A lone tryptophan was the only aromatic residue in this site on human Mucin-6 (MUC6), a surface made mostly of loops, with a few hydrophobic side chains on strands. All structures and changes in binding described here came from computation, not measurement.

Target sequence: GHCSLEGGSFVTTFDARPYRFHGTCTYILLQSPQLPEDGALMAVYDKSGVSHSETSLVAVVYLSRQDKIVISQDEVVTNNGEAKWLPYKTRNITVFRQTSTHLQMATSFGLELVVQLRPIFQAYVTVGPQFRGQTRGLCGNFNGDTTDDFTTSMGIAEGTASLFVDSWRAGNCPAALERETDPCS

Starting minibinder, 89 residues: DTLREEAERLYDEARKLMEEAIRAFEAGNFEEAFRLAMEAGRLITEAIRLAAEAIKEGDTDPWTILFLRYAEWLAEIVEEFIERVAEEL

Co-folded model of the target and the binder:
């Protein structure tokens, strides 16, 4: 299964459903029981132009009970806040420079992340067949059916990307924080 | 945070109870599977409430939000399992 995050906040799900959104938050791209230690892949978006509606990917984060690996557009890789020289290896994860413009995170649990650093910061997520039907987040549910790829964090299939994307926010987002912490969220 | 830590403890216990419930179901012990799943559901409901309260009180750590999403997913699985077991009773 392949999920992509490309310029202008475009996403293509594991089931090849394309969409675009506008947001300046951290979002859950992928969660799955196949990821050890309650792991998830997350994406960080920020403003990319003078218009408040222009946003782009600025970092990808792998978060679990043990690790917080951040790959950011400034080309720095950290784990739990500490900068790491590449290649960087843990028991289950290796982060290395694939080419002069691309980094790769390979794992023992069937997740692979390729990050294009230049000319535009983009990300490409690949998961093995064991993830089929067992994913949630912005990359969809990987069940071969595009009609329910917009499943929210409450398990509700939506027809629009905006409600779906909003449900997967995971971070301190001034406007989103106000919405997420108010009774109507 | 105390709310988040308690929520995590309840979630972990609910996962263990569901593993036991599934094993009981596979062994044909449907009354035991139902009892274990109902208890797991009670614990996960409380874990969700505590995590949501932590977020409402200002815990915006991405981990807390990810935890809530996993807890909500487990709750769905527990509800579906309870319905499946009830068909056997």
């Amino acid at each position: 299964g392949h999920c992509s995050l490309e310029g202008g906040s475009f996403v293509t799900t594991f089931d090849a459903r394309p969409y675009r959104f506008h947001g300046t938050c951290t979002y859950i791209l992928l969660q799955s029981p196949q990821l050890p230690e309650d792991g998830a892949l997350m994406a960080v978006y920020d403003k990319s132009g003078v218009s408040h509606s222009e946003t782009s990917l600025v970092a990808v984060v792998y978060l679990s009970r043990q690790d917080k690996i951040v790959i950011s557009q400034d080309e720095v890789v950290t784990n739990n806040g500490e900068a790491k020289w590449l290649p960087y290896k843990t028991r289950n994860i290796t982060v290395f420079r694939q080419t002069s413009t691309h980094l790769q995170m390979a794992t023992s649990f069937g997740l692979e992340l390729v990050v294009q650093l230049r000319p535009i910061f983009q990300a490409y997520v690949t998961v093995g067949p064991q993830f089929r039907g067992q994913t949630r987040g912005l990359c969809g549910n990987f069940n071969g059916d595009t009609t329910d790829d917009f499943t929210t964090s409450m398990g509700i299939a939506e027809g629009t990307a905006s409600l779906f994307v909003d449900s997967w926010r995971a971070g301190n987002c001034p406007a989103a924080l106000e919405r997420e912490t108010d009774p109507c969220s | 945070d105390t709310l988040r830590e308690e929520a995590e403890r309840l979630y972990d216990e609910a996962r263990k109870l569901m593993e036991e419930a599934i094993r009981a179901f596979e062994a044909g012990n449907f009354e035991e599977a139902f009892r274990l799943a109902m208890e797991a559901g009670r614990l996960i409901t409380e874990a969700i409430r505590l995590a949501a309260e932590a977020i409402k009180e200002g815990d915006t750590d991405p981990w807390t939000i990810l935890f809530l999403r996993y807890a909500e997913w487990l709750a769905e699985i527990v509800e579906e399992f309870i319905e499946r077991v009830a068909e056997e009773l």

The binder met the target mainly through helix 3, while helix 1 reached target D38 and R65. Below, residues belong to the binder unless marked as the target's, and the template is the best design so far.

Round 1 combined E57K in helix 2 with F67L in helix 3, where neither old residue had a steady target contact. Predicted affinity came out flat. The new side chains found no partners either, which probably explained the result, and the starting design remained the template.

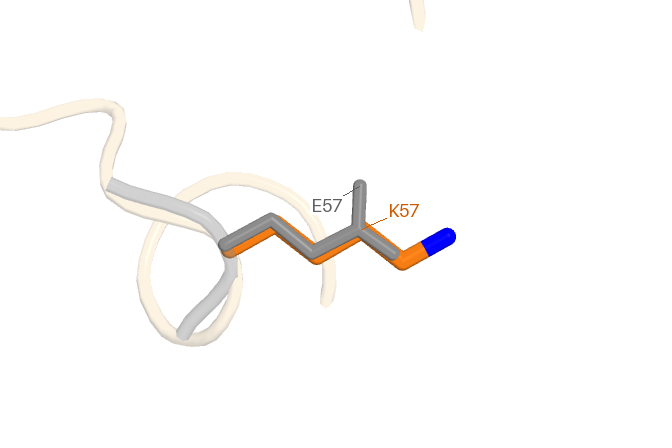
E57K, with no target residue near enough to draw; close-ups show old side chains gray, new ones orange and target residues blue. Throughout, dashed lines are the polar contacts of just the one model drawn; the description keeps to bonds found in a majority of the models.

Round 2 joined E57K to the loop edits D59S and T60E. Only T60 had touched the target, at N172. By the model's reckoning, this variant bound more strongly, and it became the template. E60 merely grazed target G171 and N172, and the other two made no lasting contact, leaving the gain unexplained.

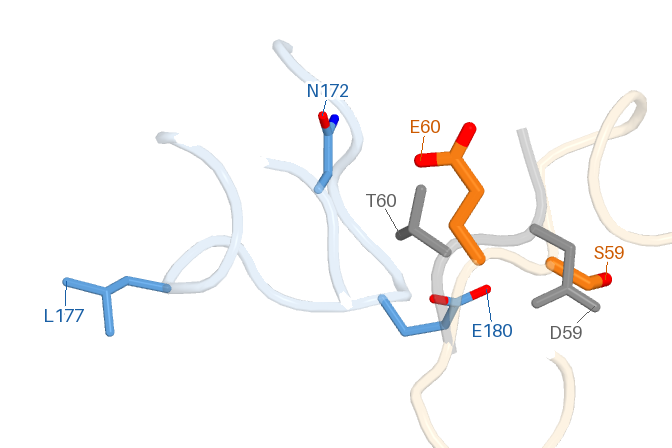
T60E and D59S, with target N172, L177 and E180.

Round 3 tried F67L alone, at a position outside the interface. Judged against the template, it conferred no change in predicted binding and was dropped. L67 also stayed clear of the target, and W63 lost its contact with target S64 at no apparent cost.

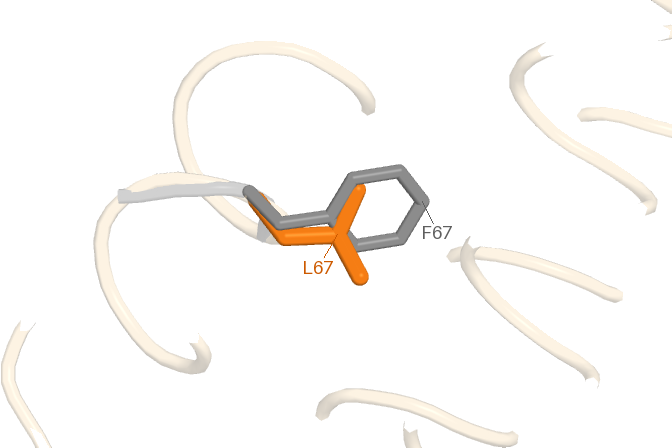
F67L, with no target residue close enough to show.

Round 4 made D12Y in helix 1 and P62W, I65Y and E76T in helix 3. D12 and E76 had formed salt bridges with target R65 and R136, respectively, while P62 lay against target M42 and I65 against target A170. In this variant, modelled binding was far weaker, so the template stood. The binder could not be placed reliably. Losing both acids, or forcing tryptophan into a proline's space, may have been responsible.

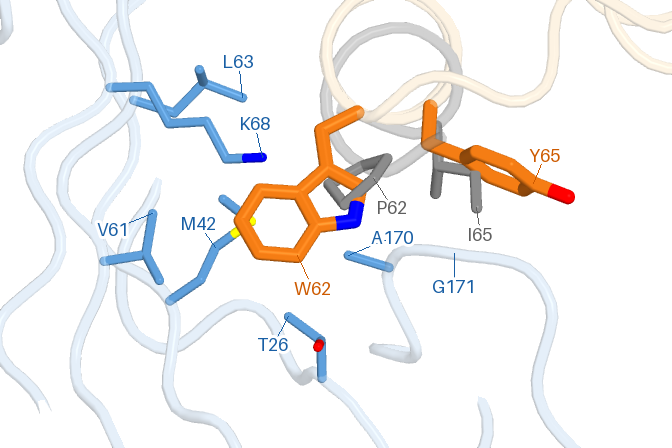
P62W and I65Y, with target residues including M42, L63, A170 and G171.

Round 5 combined the reversals K57E and S59D with F67L, all at positions lacking steady contacts. The affinity prediction was level, and the template was kept. The new residues stayed unengaged, but E8 gained a salt bridge with target R65, I65 reached target G171, and W63 left target L63 and S64. K57 and S59 thus appeared dispensable.

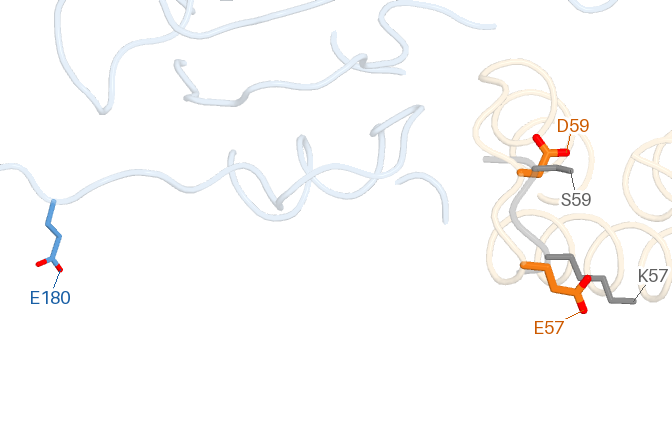
S59D and K57E, with target E180.

Round 6 introduced E60K in the loop and W63V, I65H, W73Q and E76W in helix 3. W63 had rested on target D38 and L63 through R65, and W73 on target Q31 through P33 and Q134 through R136. E60 had grazed target G171 and N172, I65 had touched target A170, and E76 had paired with target R136. The model reckoned this variant a far weaker binder, and it was discarded. No dependable pose emerged. Removing two broad aromatic surfaces plausibly hurt, though no single edit could be blamed.

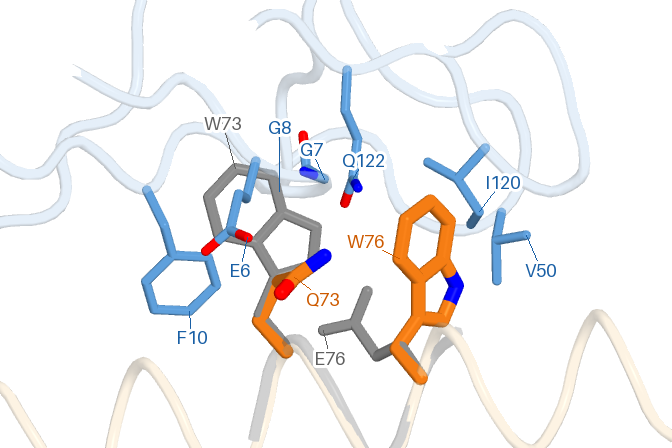
W73Q and E76W, with the old binder laid onto the new pose near target residues including F10, V50 and I120.

Round 7 made E8L in helix 1, along with K57E, S59D, E60T and F67L. Of the old residues, only E60 had brushed the target. Against the template, the set conferred slightly improved predicted binding and was carried forward. L8 lightly touched target R65, T60 skimmed target N172, and W63 lost target S64. These faint contacts offered no clear explanation. The template now differed from the start only by E8L and F67L.

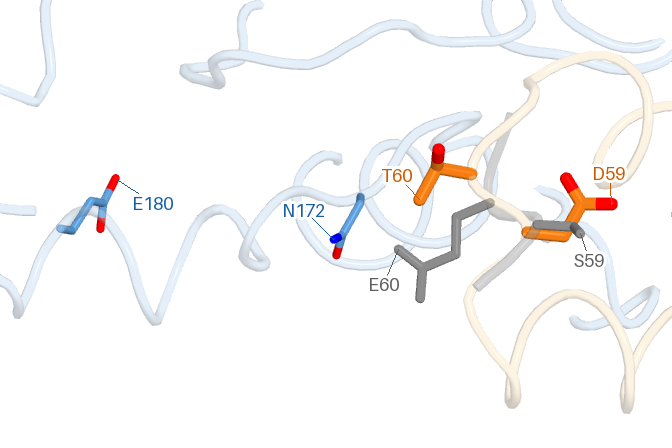
E60T and S59D, with target N172 and E180.

Round 8 paired L8E with D12Q in helix 1. L8 had brushed target R65, while D12 formed a salt bridge with it, close to the like-charged target D38. In this variant, the computed association was far weaker, and the template stayed. Q12 hydrogen-bonded to target D38, and E8 only grazed target R65. Among other shifts, Y11 lost its hydrogen bond to target D38 and R69 gained one to target S153. The lost salt bridge probably outweighed any relief from repulsion.

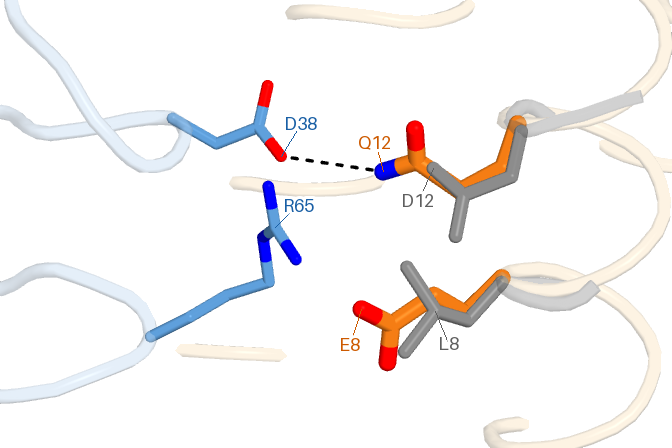
D12Q and L8E, with target D38 and R65.

Round 9 paired L8E with E76Q, replacing the leucine beside target R65 and the helix 3 acid that bridged to target R136. Predicted affinity went sharply down, and neither edit was kept. E8 had no steady partner, while Q76 hydrogen-bonded to target R136 and the backbone of target M154. Y11 also let go of target D38, and P62 of target M42. A neutral amide seemed a poor substitute for a charge opposite arginine.

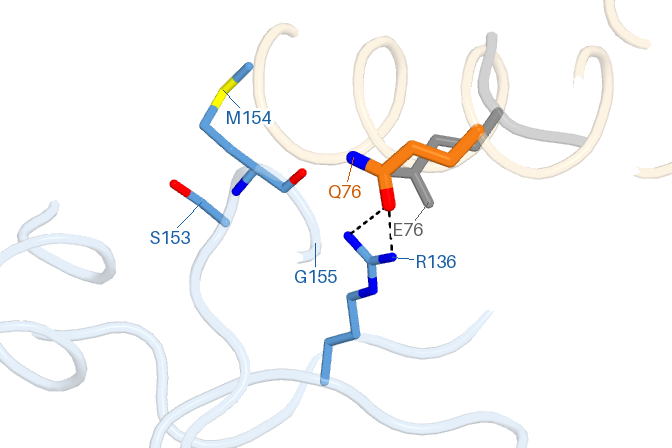
E76Q, with target R136, S153, M154 and G155.

Round 10 made M38K in helix 2 and I65F and A86E in helix 3. Only I65 had contacted the target, at A170 and G171. By the model's estimate, the variant was a stronger binder, and it became the template. F65 lay on the same two residues, while K38 and E86 stayed off the interface. A flat ring may have covered this small-residue loop better, although I65F was not tested alone.

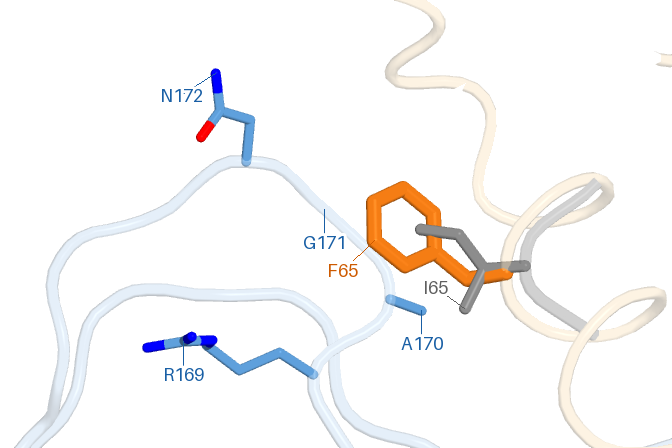
I65F, with target R169, A170, G171 and N172.

Round 11 tried A52Y in helix 2, where alanine had no target partner. Compared with the template, it left predicted binding about the same and was not retained. Y11 settled against target D38, but Y52 made no steady contact, so its bulk presumably added nothing.

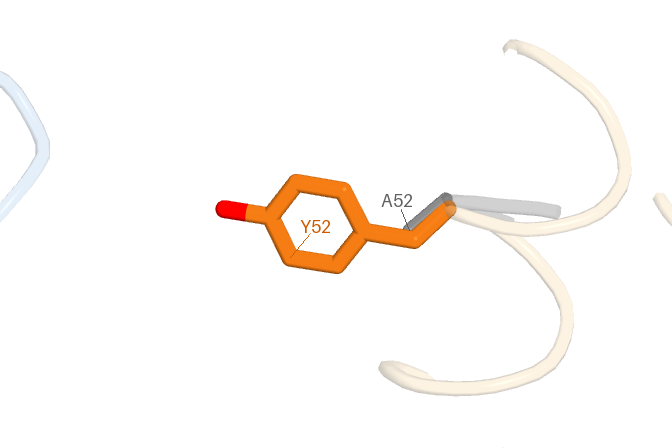
A52Y, with no target residue within drawing range.

Round 12 combined L8E and Y11F in helix 1 with L50E in helix 2. L8 had grazed target R65, Y11 had hydrogen-bonded to target D38, and L50 had no partner. In this variant, modelled binding was about as strong as in the template, which stood. E8 formed a salt bridge with target R65, F11 skimmed target D38 and R65, E50 stayed unengaged, and R69 left target I28. The new bridge may have offset the lost hydrogen bond. Tolerance of L8E here pointed toward D12Q and E76Q as the likelier causes of the losses in rounds 8 and 9.

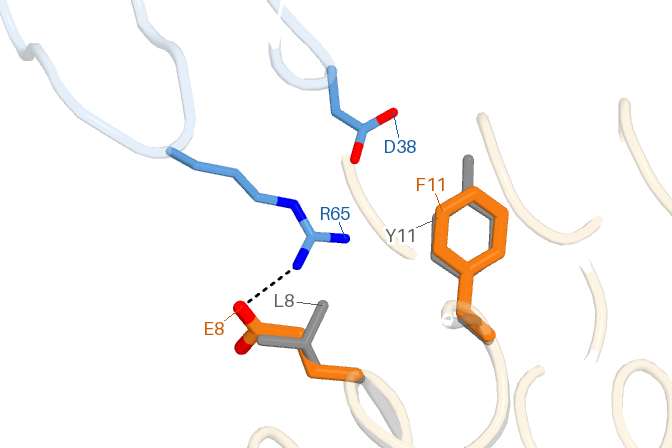
Y11F and L8E, with target D38 and R65.

Round 13 made T60P in the loop, with F65I and W73T in helix 3. T60 had brushed target A170 and N172, F65 had covered target A170 and G171, and W73 had spanned two target loops. The affinity forecast dropped steeply, and the edits were set aside. No trustworthy pose was found. As in round 6, shrinking W73 was a likely cause, but the proline and the lost phenyl ring could have contributed.

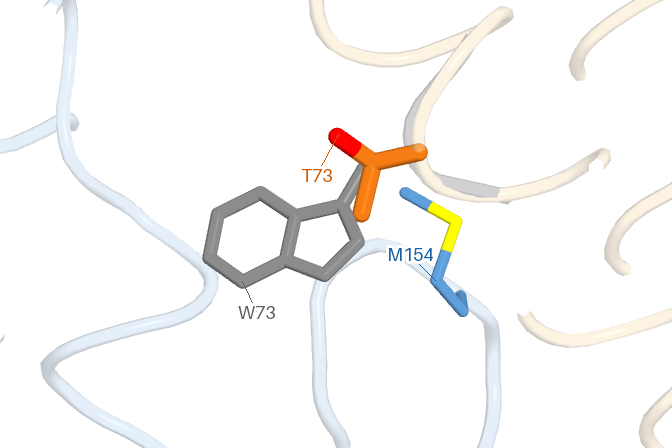
W73T, with the old binder laid onto the new pose near target M154.

Round 14 tried F65Y on the ring lying over target A170 and G171. The model rated the variant about as good a binder as the template, so F65 stayed. Y65 kept both contacts and added a hydrogen bond to the backbone of target G171. That bond may only have repaid the cost of stripping water from the hydroxyl.

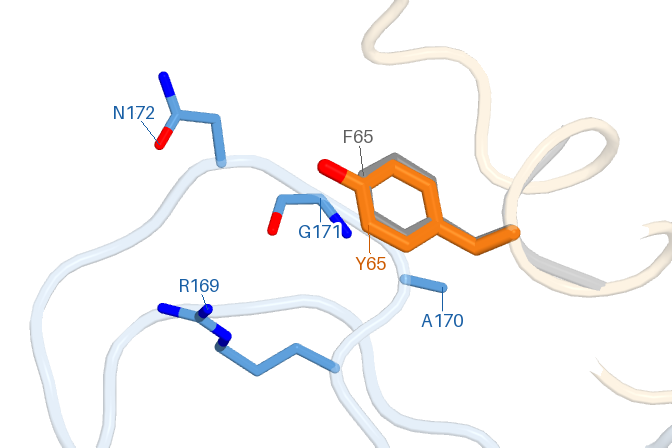
F65Y, with target R169, A170, G171 and N172.

The best design overall came from round 10. It carried E8L, M38K, I65F, F67L and A86E, and was predicted to bind far better than the start, with a confidently modelled interface.

Final sequence: DTLREEALRLYDEARKLMEEAIRAFEAGNFEEAFRLAKEAGRLITEAIRLAAEAIKEGDTDPWTFLLLRYAEWLAEIVEEFIERVEEEL

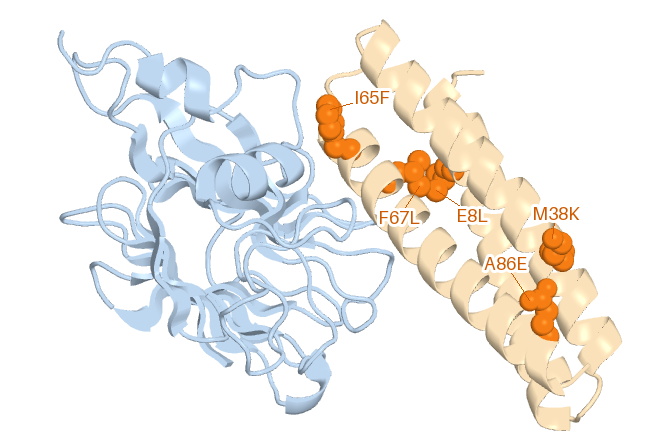
The final complex, with the target pale blue, the binder pale orange and side chains that differ from the start as orange spheres.

The predictions favored acids at binder positions 12 and 76, facing target R65 and R136, and a broad aromatic face on helix 3. That face included tryptophans at 63 and 73, changed only alongside other edits, and either phenylalanine or tyrosine at 65. Compact P62 sat on target M42. Several unedited residues completed the interface: R15 paired with target D38, L66 covered target A40, M42 and L63, R69 lay against target I28, S153 and W168, and Y70 hydrogen-bonded to the backbone of target S32 and G39.

Positions 8, 11, 52, 57, 59 and 67 appeared tolerant of the substitutions tried. The predictions argued against neutralizing either acid, even when hydrogen bonds replaced the salt bridge, and against combinations that shrank the tryptophans or put a bulky residue at 62.